Refining a minibinder against an Rrf2 family transcriptional regulator

The target is an Rrf2 family transcriptional regulator from Bacteroidota, or possibly one domain of it: MFSKACKYAINAMTYIATLPKERDRVGLKEISKEINSPEAFTAKILQVLVKDHLLTSIKGPNGGFMMRGKSEEIFLGQIVEAIDGDVLFTGCALGLEHCNGHHPCAVHHKFKAIRDHLAGMLMTTSLKEVAFGINNGTNFLRS

The starting design is a minibinder of 64 residues: KLSKEEKKEKKKALLEFFEKEAKKKGGRISPEFDEFIDELLDYYTKDEILDNSSFLVKVFFIPN

The predicted pose of the binder on its target:
């Protein structure tokens, strides 16, 4: 299950991707309200997304946050990795640091198969795909 | 939500946990974390905050 920080990060990025074409940026307060996350927590999430090159922070009175690239080139797995690191993609279900094919844990092959499918979905689902579903009302993303 | 005494107890436990985690990584937790956690406990339980510990350690980490 995704952490709160991950859910908020995905929701924030999706919100920015769904902005009307005349807007390319949005401030902290608006993001915080939209994703229903405290401003302090939201600020830290956005700072990480900027540090990992998924957002750009623009200073000044008309500043805010904007996507650092096209939404069809940003994938959910990049957001998850930015927030939670690669544990979801490489971790062991039993908590071993790195389980491998030479010394698999008791559920290694079953867990690896599920994890690989989840990672595949995350790395092939673009932010544009998610935003498109929200804008035409066929899909929902919730915090 | 929490009483003042419960919040103080939960905050103390969280601060100890995060300082320990930072020490394992060769650093310490930023002083701004104290006020941040105090605010977060108005919205989330201790367990909910701990579920995000990897992220919070990363954000508030200061190397020695």
């Amino acid at each position: 299950m995704f952490s709160k920080a991950c859910k908020y990060a995905i929701n924030a990025m999706t919100y920015i991707a769904t902005l009307p074409k005349e807007r390319d940026r949005v401030g902290l307060k608006e993001i915080s309200k939209e994703i229903n996350s405290p401003e302090a927590f939201t600020a830290k999430i956005l700072q990480v997304l900027v540090k990992d090159h998924l957002l750009t922070s623009i200073k000044g009175p008309n500043g805010g946050f904007m996507m650092r690239g096209k939404s069809e080139e940003i994938f959910l797995g990049q957001i998850v990795e930015a927030i939670d690191g690669d544990v979801l993609f490489t971790g062991c279900a039993l908590g071993l640091e790195h389980c491998n094919g030479h010394h698999p844990c008791a559920v290694h092959h079953k867990f690896k198969a599920i994890r690989d499918h989840l990672a595949g979905m995350l790395m092939t689902t673009s932010l544009k795909e998610v935003a498109f579903g929200i804008n035409n009302g066929t899909n929902f993303l919730r915090s | 939500k929490l009483s003042k005494e419960e919040k103080k107890e939960k905050k103390k436990a969280l601060l100890e946990f995060f300082e320990k985690e930072a020490k394992k990584k060769g650093g310490r937790i930023s002083p701004e974390f104290d006020e941040f956690i105090d605010e977060l406990l108005d919205y989330y339980t201790k367990d909910e905050i701990l579920d995000n510990s990897s992220f919070l350690v990363k954000v508030f980490f200061i190397p020695n």

The site is mostly helical. It brings together the target's Ser3, Lys4, Ala5 and Tyr8, a stretch from Ser37 to Val48, and a patch around Ile83. The binder meets it with helices 2 and 3 and the loop between them. All structures and binding outcomes here are computed predictions, with nothing measured at the bench. Each trial alters the best design so far, called the incumbent.

Trial 1 changes Phe55 to Asn in the binder's helix 3. The original ring lies among the target's Ala5, Phe41, Lys44, Ile45, Val48 and Ile83. Against the incumbent, the variant loses heavily on predicted affinity. No reliable complex emerges, probably because a small polar amide cannot fill this largely hydrophobic pocket.

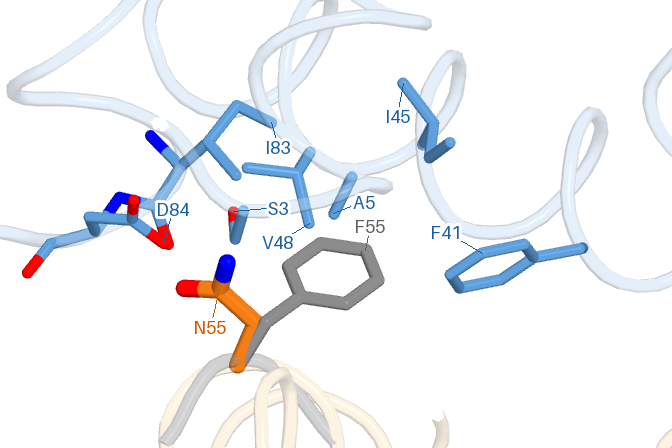
Phe55 to Asn is overlaid on the incumbent's pose, with the old side chain gray, the new one orange and target residues, including Phe41, Ile45 and Ile83, blue. In every panel, a dashed line is a polar contact in that particular model; the text counts only contacts that most of the models share.

Trial 2 pairs Phe55 to Val with Phe36 to Trp, replacing a helix 2 ring that rests on the target's Ala40 and Phe41. Once both are in the sequence, affinity is expected to be far lower. The binder's placement becomes uncertain. Valine may be too short or tryptophan too bulky, but their effects cannot be separated.

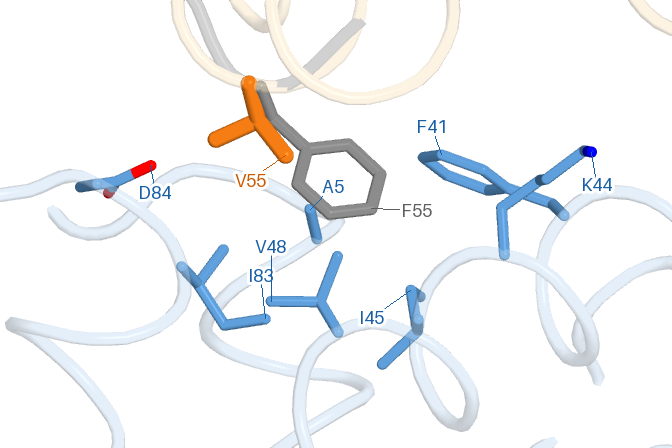
Phe55 to Val is overlaid on the incumbent's pose, near target Ala5, Phe41 and Val48.

Trial 3 combines Phe55 to His with Phe60 to Asp, where helix 3 leans on the target's Lys44. In a word, the prediction is worse, and by a wide margin. No convincing pose is found. Both substitutions make the helix more polar, which plausibly costs hydrophobic packing.

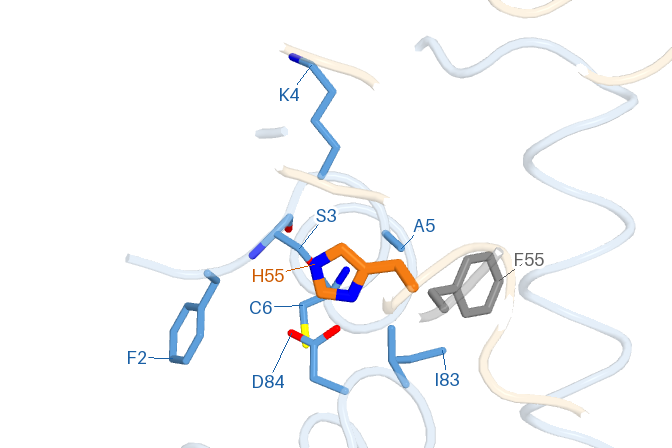
Phe55 to His is overlaid on the incumbent's pose, near target Ser3, Ala5 and Ile83.

Trial 4 changes Glu32 to Asp in helix 2 and Lys58 to Arg in helix 3. The glutamate forms a salt bridge with target Lys44, and the lysine hydrogen bonds to the backbone of target Ala82. For this variant, predicted affinity stays about level, so the incumbent remains. Arginine reaches the backbones of both target Ala82 and Ile83, while the shorter aspartate drops the bridge and binder Glu48 stops packing against target Lys4. Gains and losses may cancel.

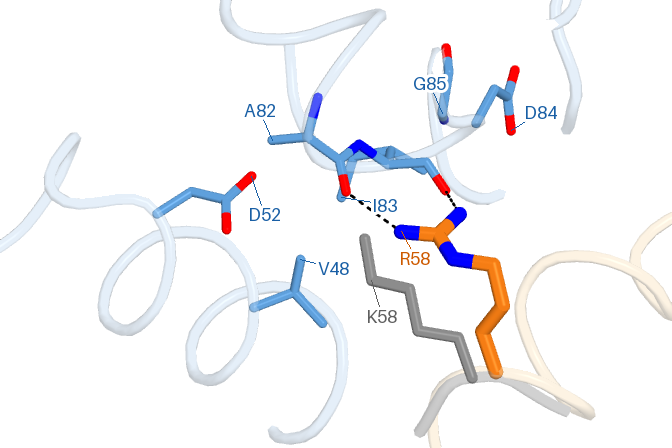
Lys58 to Arg is shown with target Ala82, Ile83 and Asp84.

Trial 5 changes Asn52 to Tyr in helix 3. The asparagine touches target Lys4 and hydrogen bonds to the backbone there and at Ala5. Against the incumbent, the variant loses badly on computed affinity. Its position on the target is unresolved, suggesting that a bulky ring cannot reproduce those backbone bonds.

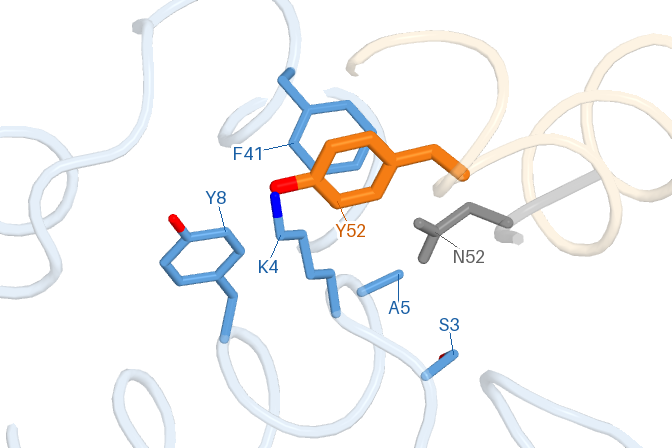
Asn52 to Tyr is shown with target Ser3, Lys4 and Ala5.

Trial 6 changes Phe36 to Gln and Lys58 to Trp, replacing the ring on target Ala40 and Phe41 and the amine bonded to target Ala82. With both in place, modelled affinity is much lower. There is no dependable pose to inspect, and the loss of either interaction could be responsible.

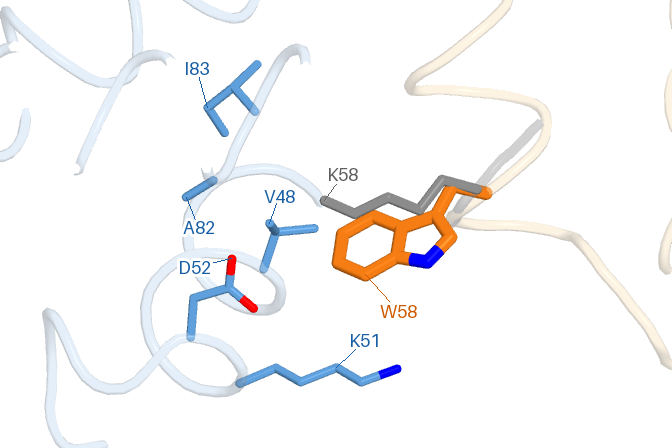
Lys58 to Trp is overlaid on the incumbent's pose, near target Val48, Lys51 and Ala82.

Trial 7 changes Phe17 to Trp in helix 1 and Ser54 to Arg in helix 3. Neither original residue has a consistent contact with the target. The one-word verdict on predicted binding is better, and both substitutions are carried forward. Arginine lies against target Asp84 and Val87, where its length and positive charge may help. Tryptophan makes no lasting target contact but might support the binder's fold, so neither can take sole credit.

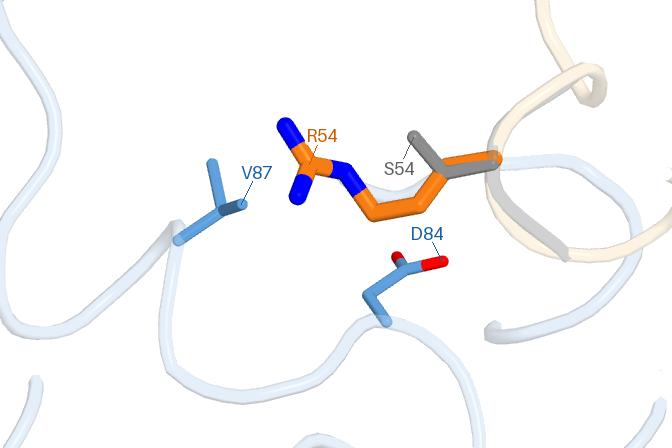
Ser54 to Arg is shown with target Asp84 and Val87.

Trial 8 changes Leu56 to Phe in helix 3, where the leucine only grazes target Phe41. For this variant, predicted affinity rises, and it becomes the incumbent. The new ring settles against target Phe41, and this fuller aromatic contact is the likely source of the gain.

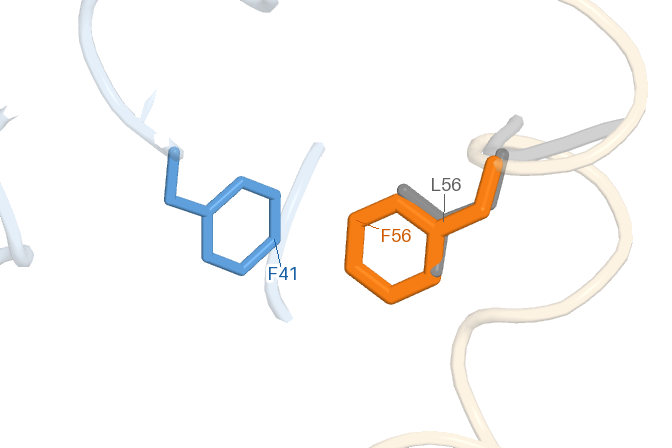
Leu56 to Phe is shown with target Phe41.

Trial 9 changes Tyr44 to Asp in the binder's loop. The tyrosine contacts target Lys4, Pro38 and Phe41 and hydrogen bonds to target Tyr8. Against the incumbent, the variant is predicted to lose a great deal of affinity. The complex is poorly defined, presumably because a short carboxylate offers neither the ring's surface nor the hydroxyl's reach.

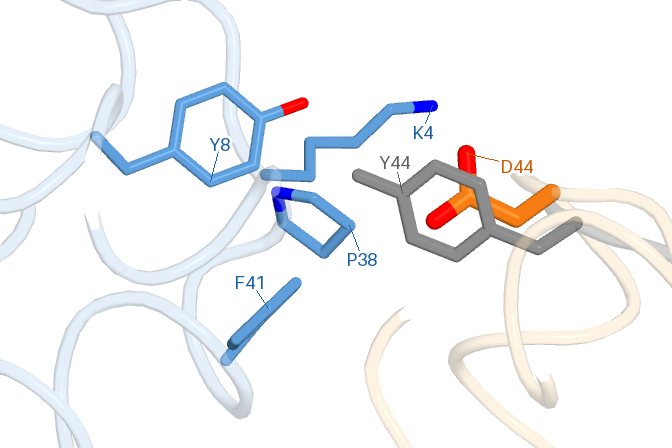
Tyr44 to Asp is shown with target Lys4, Tyr8, Pro38 and Phe41.

Trial 10 changes Phe36 to Thr and Arg54 to Met. In the incumbent, the ring covers target Ala40, Phe41 and Lys44, and the arginine touches target Val87. Once these substitutions are made, expected affinity is far lower. The binder cannot be placed reliably. Threonine probably covers too little surface, though removing the arginine may also contribute.

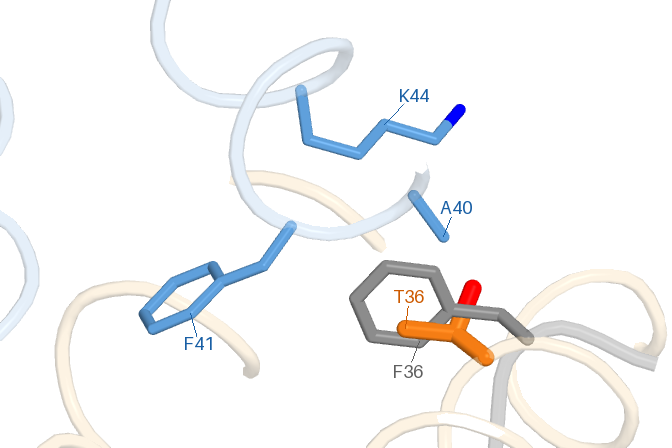
Phe36 to Thr is shown with target Ala40, Phe41 and Lys44.

Trial 11 changes Phe56 to Arg, replacing the recently added ring against target Phe41. Put briefly, predicted binding is much worse. No trustworthy arrangement results, and a likely reason is that a flexible, charged side chain is costly to bury among nonpolar rings.

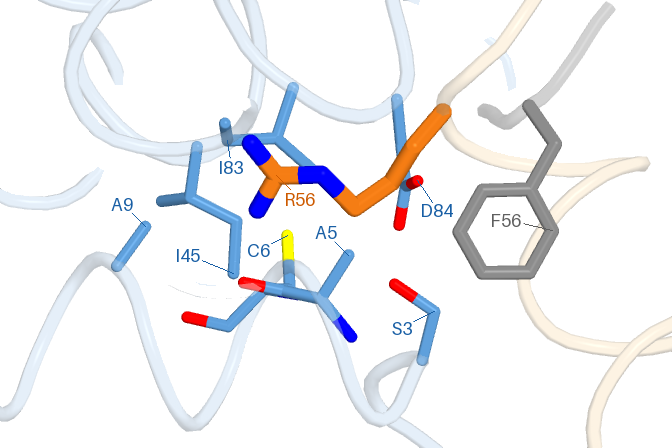
Phe56 to Arg is overlaid on the incumbent's pose, near target Ala5, Ile45 and Ile83.

Trial 12 changes Phe56 to Ile, at the same contact with target Phe41. For this variant, computed affinity falls. Isoleucine has no steady hold on the target, although binder Glu39 gains hydrogen bonds to the backbone of the target's own Glu39 and Ala40, and binder Tyr44 gains packing against target Tyr8. Hydrophobicity alone seems insufficient here without the ring's reach and shape.

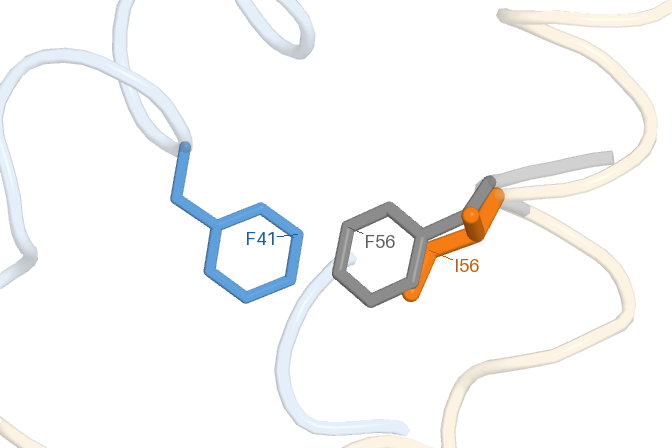
Phe56 to Ile is shown with target Phe41.

Trial 13 changes Phe36 to Ile alone, removing the ring that spans target Ala40, Phe41 and Lys44. Against the incumbent, the variant loses by a large margin on modelled affinity. It finds no clear pose, which suggests that a branched aliphatic group cannot stand in for the broad, flat ring.

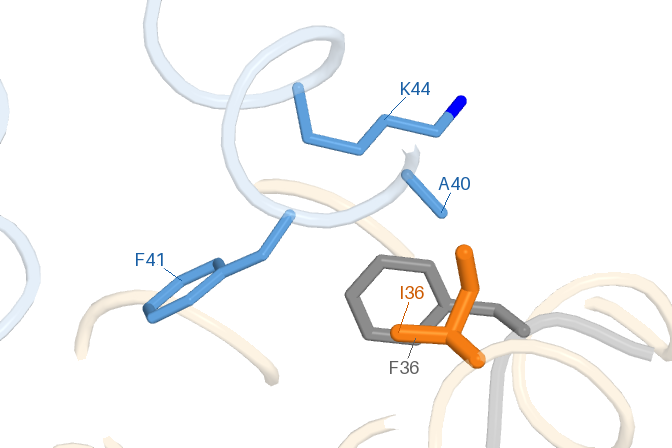
Phe36 to Ile is shown with target Ala40, Phe41 and Lys44.

Trial 14 joins Tyr44 to Asp with Arg54 to Asn. The tyrosine meets target Lys4, Tyr8, Pro38 and Phe41, and the arginine meets target Val87. With this pair in the sequence, affinity is predicted to be far lower. The aspartate and binder Glu48 both form salt bridges with target Lys4, while the asparagine merely brushes target Val87. The bridges apparently cannot repay the lost packing, and trial 9 shows that the aspartate alone is enough for a large drop.

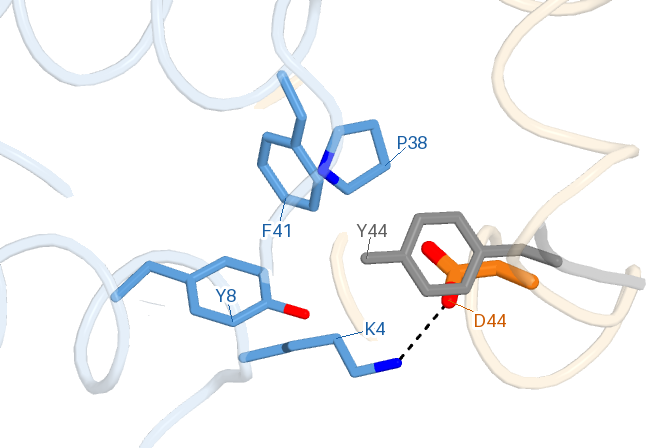
Tyr44 to Asp is shown among target Lys4, Tyr8, Pro38 and Phe41.

Trial 15 changes Glu32 to Asp and Phe56 to Leu, altering the partners of target Lys44 and Phe41 respectively. In a word, the prediction is worse. The salt bridge disappears and leucine hardly reaches target Phe41, though binder Asn52 now touches that ring. Undoing trial 8 could explain the decline, and the aspartate's share is unknown.

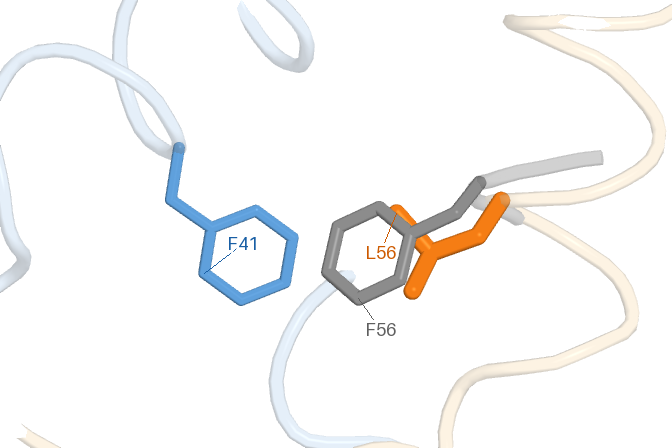
Phe56 to Leu is shown with target Phe41.

Trial 16 changes the binder's Glu39 to Phe in helix 2, where the glutamate makes only glancing contact with target Ala40. For this variant, predicted affinity falls steeply. Yet the ring lies against target Pro38, Ala40 and Phe41, and binder Lys58 gains a salt bridge with target Asp52. These contacts do not explain the loss.

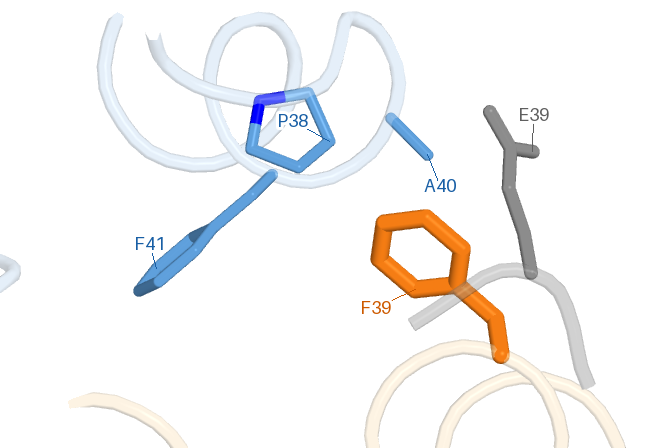
Binder Glu39 to Phe is shown with target Pro38, Ala40 and Phe41.

Trial 17 changes Tyr43 to His in helix 2, where the tyrosine rests on target Pro38. Against the incumbent, the variant roughly ties on predicted affinity and is not kept. Histidine preserves the contact, so a smaller ring appears to be enough against this proline.

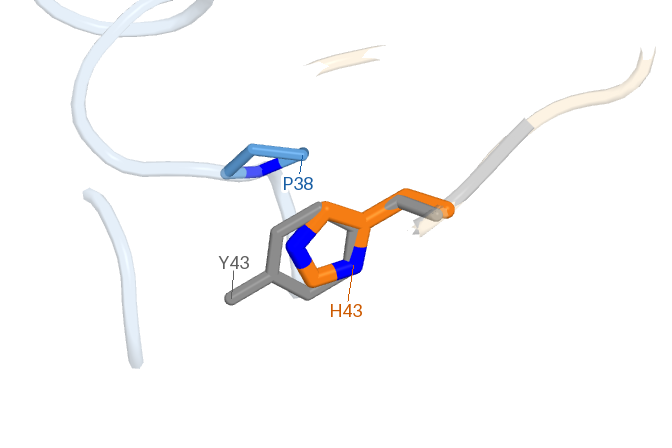
Tyr43 to His is shown with target Pro38.

Trial 18 changes Asn52 to Glu, replacing the amide that touches target Lys4 and bonds to the backbone of target Lys4 and Ala5. Once glutamate is in the sequence, expected affinity is higher, and the variant becomes the incumbent. It keeps those backbone bonds and fits against target Ser3, Lys4 and Phe41. The extra length probably improves packing, and a carboxylate may suit the backbone NH groups at the start of a helix.

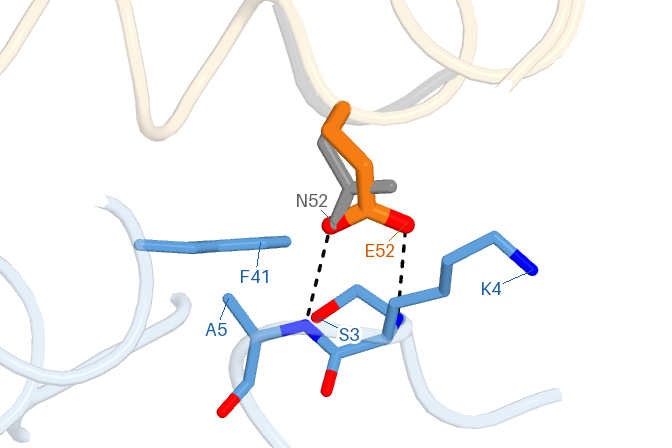
Asn52 to Glu is shown with target Ser3, Lys4, Ala5 and Phe41.

The best design overall carries Phe17 to Trp, Asn52 to Glu, Ser54 to Arg and Leu56 to Phe. It is predicted to bind far better than the starting design, and its interface is modelled with confidence.

Its sequence is: KLSKEEKKEKKKALLEWFEKEAKKKGGRISPEFDEFIDELLDYYTKDEILDESRFFVKVFFIPN

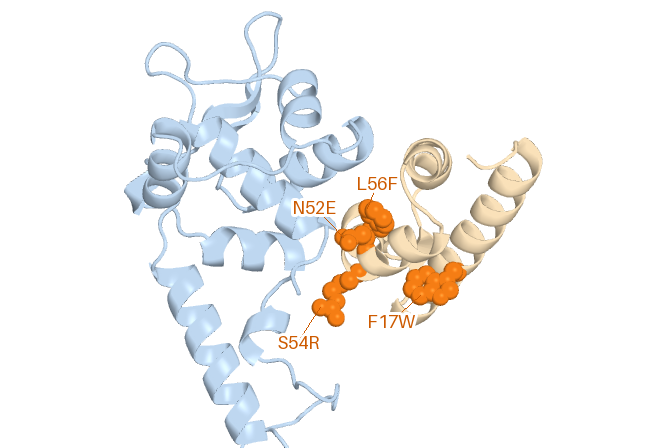
The final complex shows the target in pale blue, the binder in pale orange and the side chains that differ from the start as orange spheres.

The predictions favor a binder that surrounds the target's Phe41 with aromatic side chains. On the binder, Phe55 fills the hydrophobic pocket, Phe36 and Phe56 add ring contacts, and Tyr44 combines packing with a hydrogen bond to target Tyr8. At binder position 52 they favor a hydrogen bond acceptor for the backbone of target Lys4 and Ala5, with glutamate ahead of asparagine and tyrosine far behind.

Other binder positions look more forgiving: His43 is tolerated, as is Asp32 together with Arg58. Trp17 and Arg54 are favored as a pair, although neither holds a steady target contact in the final model. The predictions argue against polar or charged replacements at binder positions 44, 55 and 56, against isoleucine at 36 or 56, and against phenylalanine at 39, where added contacts come with much weaker computed binding.